The target was histidine-containing phosphotransfer protein 4-like from Anacardiaceae, or possibly one domain of it. Its site was mostly helical, combining a hydrophobic patch with an acidic stretch, several arginines and a loop bearing a tryptophan.

Target sequence: MVGITLEQQLRNLLRSLHDQGILDLNFENVRRARARWDSQCLIEAVTALIDDLDVSMAETAGLMNLDEPELDYETLDCYIHQLQERSASIGGCRMVVACRNSQQAIDAKDKARCVETFEQVKQEYQTLRDALNNFLQLERYIMAYENRRNGAQGSA

Starting minibinder, 72 residues: SMSEEEGLEELEDAEGFAKFYVDMLASAALRFARRAGTEEALEEALRVIRRAKEKGARILRAFVEYVKEEMQ

Folding the sequences together gives this model.
Amino acid sequence: MVGITLEQQLRNLLRSLHDQGILDLNFENVRRARARWDSQCLIEAVTALIDDLDVSMAETAGLMNLDEPELDYETLDCYIHQLQERSASIGGCRMVVACRNSQQAIDAKDKARCVETFEQVKQEYQTLRDALNNFLQLERYIMAYENRRNGAQGSA
Amino acid sequence: SMSEEEGLEELEDAEGFAKFYVDMLASAALRFARRAGTEEALEEALRVIRRAKEKGARILRAFVEYVKEEMQ
């Protein structure tokens, strides 16, 4: 391999995400703990999180009905709170801030501000989602490389 | 070898990972069951959660044994 290893690429990715505030130390601590015995569990958990957040984002977007004079603020608050909690669980600091800004607009029952802050939530989620998918891609490559090495060693 | 302080940090990280794993799988299972709205979907979600908890516990126990070996 010319350049850097897959492990070094992963470390560079995680460092960059931390510096940008996209993922914090909680995610790195989780990744480090699993590296000792089963990367498949981490892949499963992060994949489940993305799937769950994708659904939550779509449902929340459906509540942003621009044709109505007022939004369903009570239901919207519940969904935004869930988005915040799930993002916090993986260290998505920027996403958490965006959700809190949206909660303030919801508390004020300010429709225009709710729409504006939700656009920011969507942008930060796309950033977080892309980061998590890049992480998963590297983890899968590393796992596949290790499996080939173990298989080749056994057949040789 | 691993110091006591390092061993405790590793165990905290492992506990955090096991909790994260269970929480993510449980949340996804319950969301799908809630959308289906049937008893069968709920029972399936509970089975998924039980299996996730069992796997998380096995991961944690295996890691405890690893730390014990490294501290010797």
């Amino acid at each position: 391999m010319v350049g850097i290893t897959l492990e070094q690429q992963l470390r560079n990715l995680l460092r960059s995400l931390h510096d940008q505030g996209i993922l914090d130390l909680n995610f790195e601590n989780v990744r480090r703990a699993r590296a000792r015995w089963d990367s498949q569990c981490l892949i499963e958990a992060v994949t489940a999180l993305i799937d769950d957040l994708d659904v939550s984002m779509a449902e929340t977007a459906g509540l942003m009905n621009l044709d109505e004079p007022e939004l369903d603020y009570e239901t919207l608050d519940c969904y935004i709170h869930q988005l915040q909690e799930r993002s916090a669980s993986i260290g998505g600091c920027r996403m958490v801030v965006a959700c809190r800004n949206s909660q303030q607009a919801i508390d004020a029952k300010d429709k225009a501000r709710c729409v504006e802050t939700f656009e920011q939530v969507k942008q930060e989620y796309q950033t977080l989602r892309d980061a998590l998918n890049n992480f998963l891609q590297l983890e899968r490559y590393i796992m596949a490389y290790e499996n080939r090495r173990n298989g080749a060693q056994g057949s040789a | 070898s691993m110091s006591e302080e390092e061993g405790l940090e590793e165990l905290e990280d492992a506990e955090g990972f096991a909790k994260f794993y269970v929480d993510m799988l449980a949340s996804a299972a319950l969301r799908f069951a809630r959308r289906a709205g049937t008893e069968e979907a709920l029972e399936e979600a509970l089975r998924v959660i039980r299996r996730a908890k069992e796997k998380g516990a096995r991961i944690l126990r295996a890691f405890v044994e690893y730390v014990k070996e490294e501290m010797q």

The binder's first helix laid Phe17, Phe20 and Met24 on the hydrophobic patch and pointed Arg31 and Arg35 at the acidic stretch. Its second helix covered the target's loop residues Arg36 and Trp37. All structures and binding changes here came from a prediction model and its scoring of the interface, not from measurement. Each candidate was compared with the parent sequence, meaning the best design up to that point.

## Candidate 1: position 31

Asparagine in place of Arg31 was predicted to be neutral and was not kept. The arginine had formed salt bridges with the target's Asp52 and Glu59. Asparagine hydrogen-bonded to Asp52 while the binder's Arg34 picked up Glu59, which may have compensated.

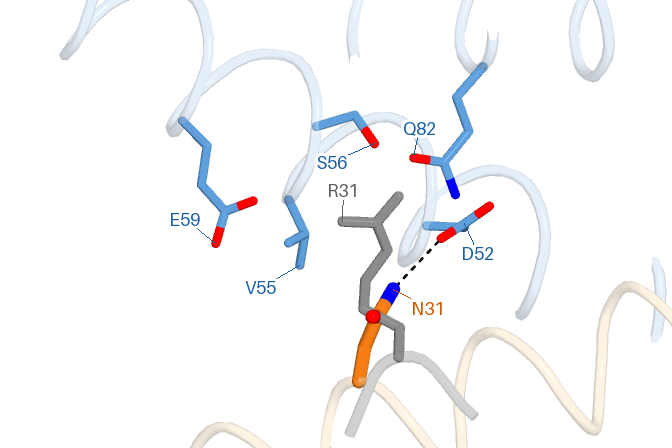
Asparagine (orange) in place of Arg31 (gray), with target residues including Asp52 and Glu59 in blue. These views use one predicted model apiece and draw its polar contacts as dashes; a bond that most other predictions lack is treated as absent in the text.

## Candidate 2: position 24

Tryptophan in place of Met24 was predicted to impair binding. Methionine had rested against the target's Ala45, Leu49 and Arg86. The bulky indole may not have fitted there, but the variant could not be placed reliably.

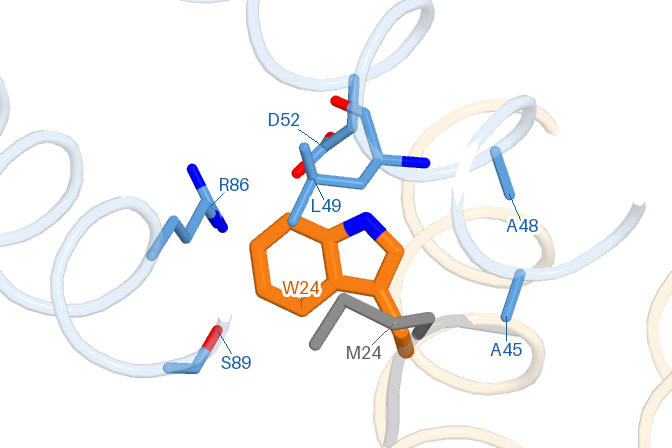
Tryptophan in place of Met24, near target Ala45, Leu49 and Arg86.

## Candidate 3: position 59

With aspartate in place of Ile59, on the second helix, the candidate was expected to be a weaker binder. Its pose was uncertain, though replacing a hydrophobic partner of the target's Trp37 with a charge was a plausible cause.

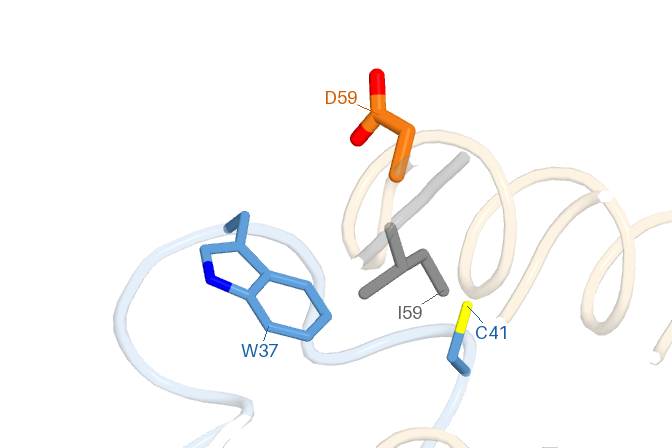
Aspartate in place of Ile59, overlaid on the parent's pose beside target Trp37 and Cys41.

## Candidate 4: position 28

Isoleucine in place of Ala28, on the first helix, was inferior by the score. Alanine had only grazed the target's Ala48. A beta-branched side chain can be awkward in a helix, but no dependable pose emerged to support that explanation.

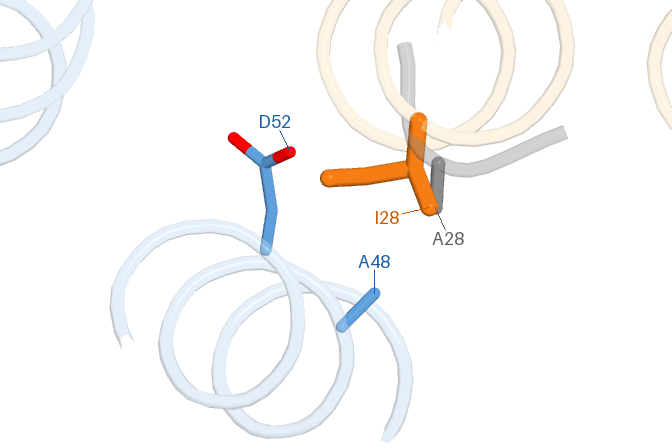
Isoleucine in place of Ala28, with target Ala48 and Asp52.

## Candidate 5: position 24

Serine in place of Met24 was predicted to improve binding greatly. Serine kept the contact with the target's Ala45 and gave up Leu49 and Arg86. In turn, the binder's Phe20 reached target Leu49 and Ser89, and its Ser27 reached Arg86. A neutral polar residue may have suited this spot, beside a charged arginine, better than a large hydrophobic one. This became the parent sequence.

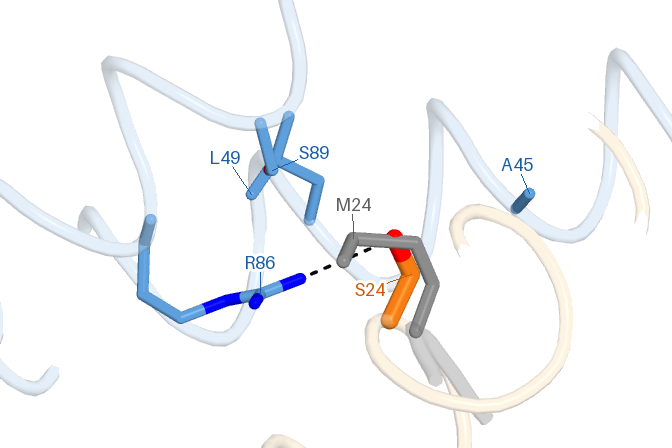
Serine in place of Met24, with target Ala45, Leu49, Arg86 and Ser89.

## Candidate 6: positions 10 and 28

Tryptophan in place of Glu10, together with tyrosine in place of Ala28, was predicted to destabilize the complex severely. Early in the first helix, position 10 traded a salt bridge with target Arg36 for packing against Arg32, and the binder's Asp13 lost its own bridge to Arg32. Tyrosine met target Asp51 and Asp52 but left Ala48. Either the lost charge pairs or the large ring could have been responsible.

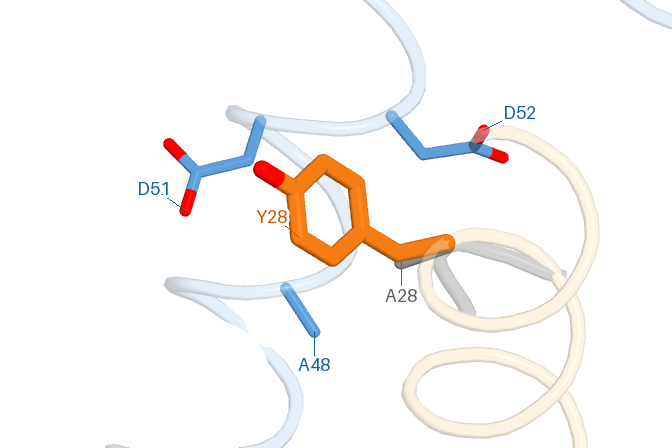
Tyrosine in place of Ala28, with target Ala48, Asp51 and Asp52.

## Candidate 7: position 31

Glutamate in place of Arg31 was predicted to be strongly deleterious. The salt bridges to target Asp52 and Glu59 and a hydrogen bond to Gln82 disappeared, leaving only contact with Val55. The binder's Arg35 also lost its bridge to Glu59. Since asparagine had been tolerated, repulsion from the acidic stretch was a likelier cause than the missing arginine.

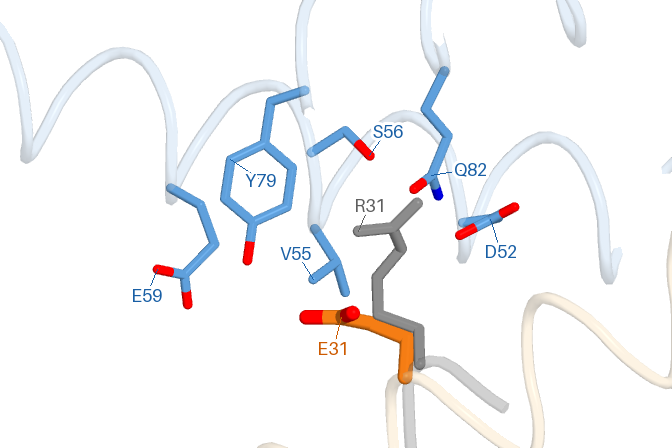
Glutamate in place of Arg31, among target Asp52, Val55, Glu59 and Gln82.

## Candidate 8: positions 10 and 23

Valine in place of Glu10 plus proline in place of Asp23 was expected to give a much weaker binder. Glu10 had paired with target Arg36, while Asp23 had only brushed Arg86. Proline lacks the backbone NH that a helix needs and may have disrupted the first helix, but the pose was unreliable and neither edit was tested alone.

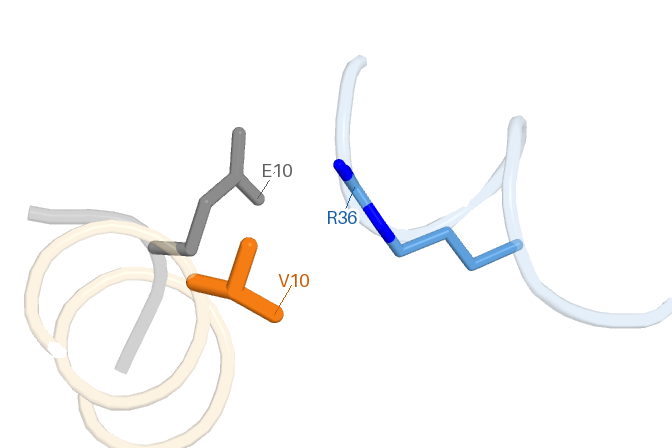
Valine in place of Glu10, beside target Arg36.

## Candidate 9: positions 28 and 32

Leucine in place of both Ala28 and Phe32 was predicted to stabilize the complex. Leu28 retained the contacts with target Ala48 and Asp52 and added Asp51. Leu32 lightly touched target Val55, whereas phenylalanine had lacked a steady partner. Leucine suits helices and may have filled space at position 28, although the credit could not be divided. Both edits were carried forward.

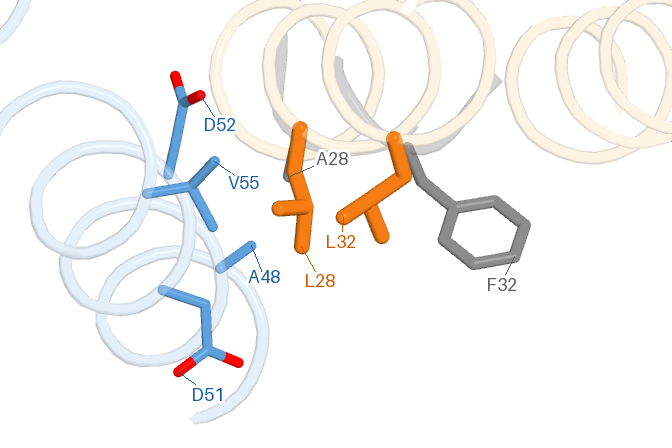
Leucines in place of Ala28 and Phe32, with target Ala48, Asp51, Asp52 and Val55.

## Candidate 10: position 63

Alanine in place of Phe63, on the second helix, was superior by the score. The ring had lain against the target's Arg36 and Trp37, and alanine kept only Trp37. Contacts were also lost elsewhere, so they did not explain the gain, though a small side chain may have accommodated the loop more easily. The edit joined the parent sequence.

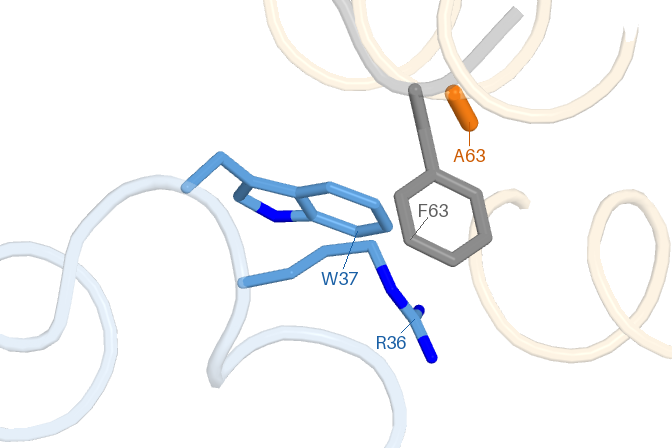
Alanine in place of Phe63, beside target Arg36 and Trp37.

## Candidate 11: position 31

Methionine in place of Arg31 left predicted binding about the same and was not adopted. This position's salt bridges gave way to packing against target Val55, Tyr79 and Gln82, while the binder's Ser27 gained a hydrogen bond to Gln82. These contacts may have offset the lost charge.

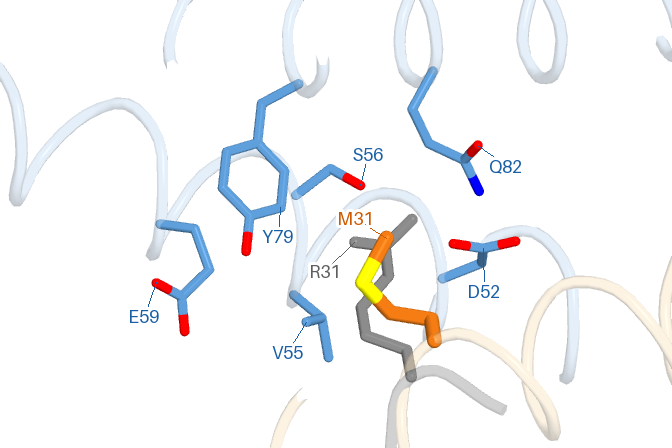
Methionine in place of Arg31, near target Val55, Tyr79 and Gln82.

## Candidate 12: position 24

Glutamine in place of Ser24 was predicted to be neutral, so serine stayed. Glutamine still touched target Ala45 and added a hydrogen bond to Arg86, but the binder's Phe20 lost target Val46, Leu49 and Ser89. The apparently even trade suggested that small size was not the only way to satisfy this position.

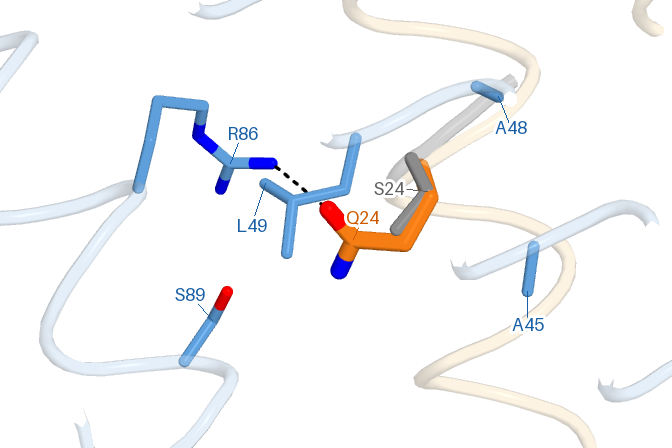
Glutamine in place of Ser24, near target Ala45, Leu49 and Arg86.

## Candidate 13: position 31

Threonine in place of Arg31 scored about level with the parent sequence, which was retained. Threonine hydrogen-bonded to target Asp52 and Gln82 and touched Val55, apparently enough to stand in for the salt bridges.

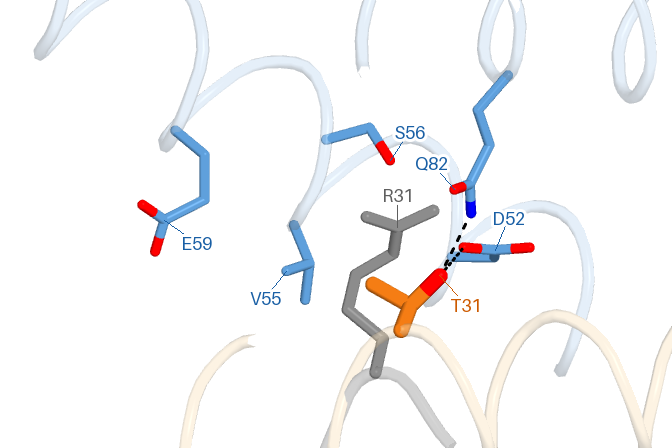
Threonine in place of Arg31, near target Asp52, Val55 and Gln82.

## Candidate 14: positions 35 and 63

Alanine in place of Arg35, combined with leucine in place of Ala63, was predicted to impair binding. Position 35 lost target Val55 and the salt bridge to Glu59. Leu63 touched target Arg36 instead of Trp37, and the binder's Ala14 also lost Trp37. The missing charge pair, renewed bulk at the loop, or both could have mattered.

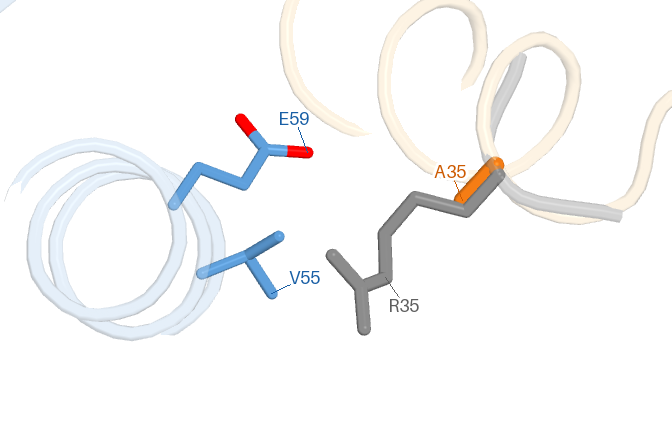
Alanine in place of Arg35, with target Val55 and Glu59.

## Candidate 15: position 42

Glutamate in place of the binder's Leu42 made no clear difference by the score and was not kept. Neither side chain at this second-helix position made steady contact with the target, which probably explained the tolerance.

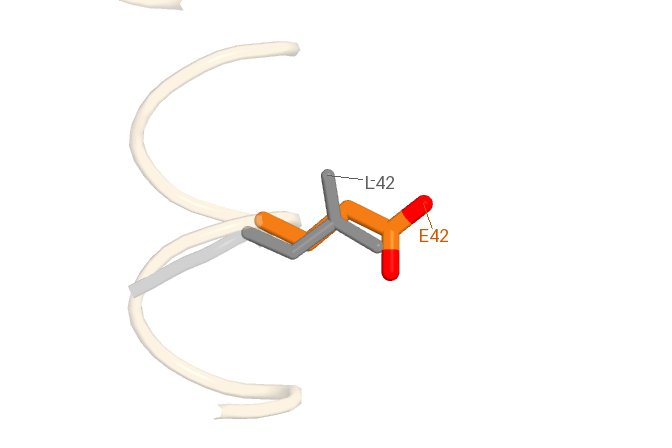
Glutamate in place of the binder's Leu42, with no target residue close enough to show.

## Candidate 16: position 24

Aspartate in place of Ser24 was predicted to be highly deleterious. It formed a salt bridge with target Arg86 and contacted Ala48 and Leu49 rather than Ala45, while the binder's Phe20 lost Val46 and Leu49. Glutamine had caused similar Phe20 losses without penalty, so the likelier cost was burying a charge against the hydrophobic patch.

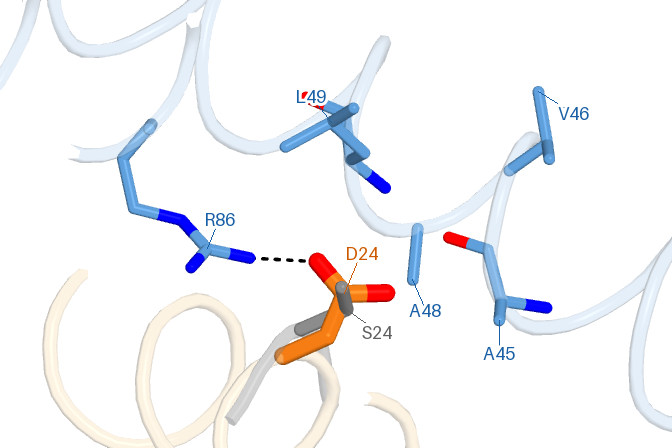
Aspartate in place of Ser24, near target Ala45, Ala48, Leu49 and Arg86.

## Candidate 17: position 17

With methionine in place of Phe17, the candidate was expected to bind about as well as the parent sequence, and phenylalanine stayed. Methionine lost target Val30 but kept Cys41 and Leu42, and the binder's Lys55 gained a salt bridge to target Asp38. A flexible hydrophobic side chain seemed an adequate substitute for the ring.

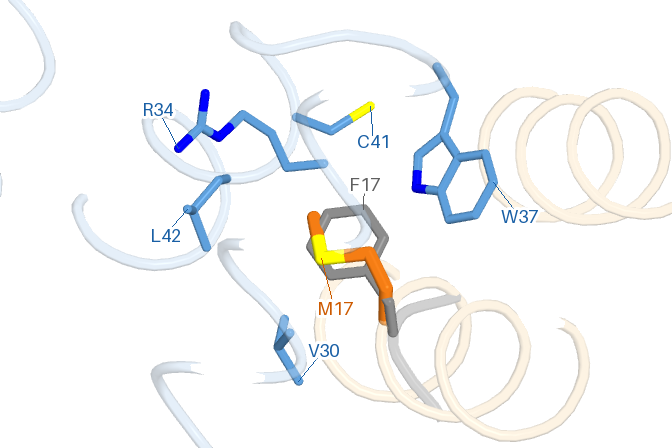
Methionine in place of Phe17, near target Val30, Cys41 and Leu42.

## What the predictions favored

The best design was candidate 10, far superior to the start by the score. It carried serine in place of Met24, leucine in place of Ala28 and Phe32, and alanine in place of Phe63.

Final sequence: SMSEEEGLEELEDAEGFAKFYVDSLASLALRLARRAGTEEALEEALRVIRRAKEKGARILRAAVEYVKEEMQ

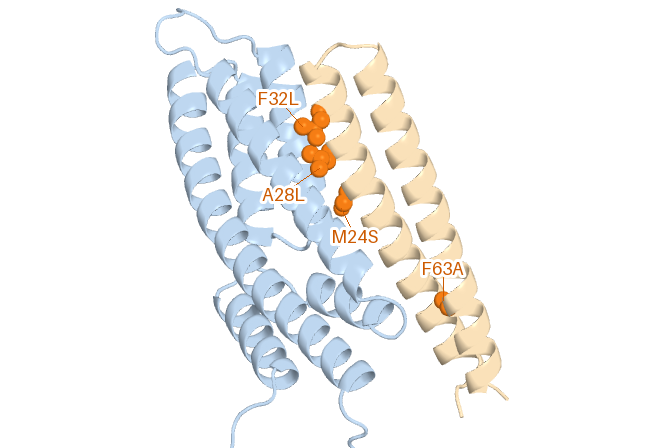
The final complex, with the target pale blue, the binder pale orange and side chains that differ from the start as orange spheres.

The predictions favored a hydrophobic core built on the binder's Phe17 and Phe20, with methionine acceptable at 17, next to an uncharged polar residue at 24. Leucines at 28 and 32 were favored as a pair. Against the target's Trp37, the preference was for hydrophobic isoleucine at binder position 59 and small alanine at 63. Position 31 accepted arginine, asparagine, methionine or threonine. The best design also kept the flanking salt bridges from its Glu10 and Arg35, though neither was tested in isolation.

The predictions argued against acidic residues at binder positions 24, 31 and 59, large hydrophobic residues at 24, and isoleucine at 28, at least alongside Met24. Tyrosine at 28 and proline at 23 remained suspect, but each had been tried only together with the loss of Glu10.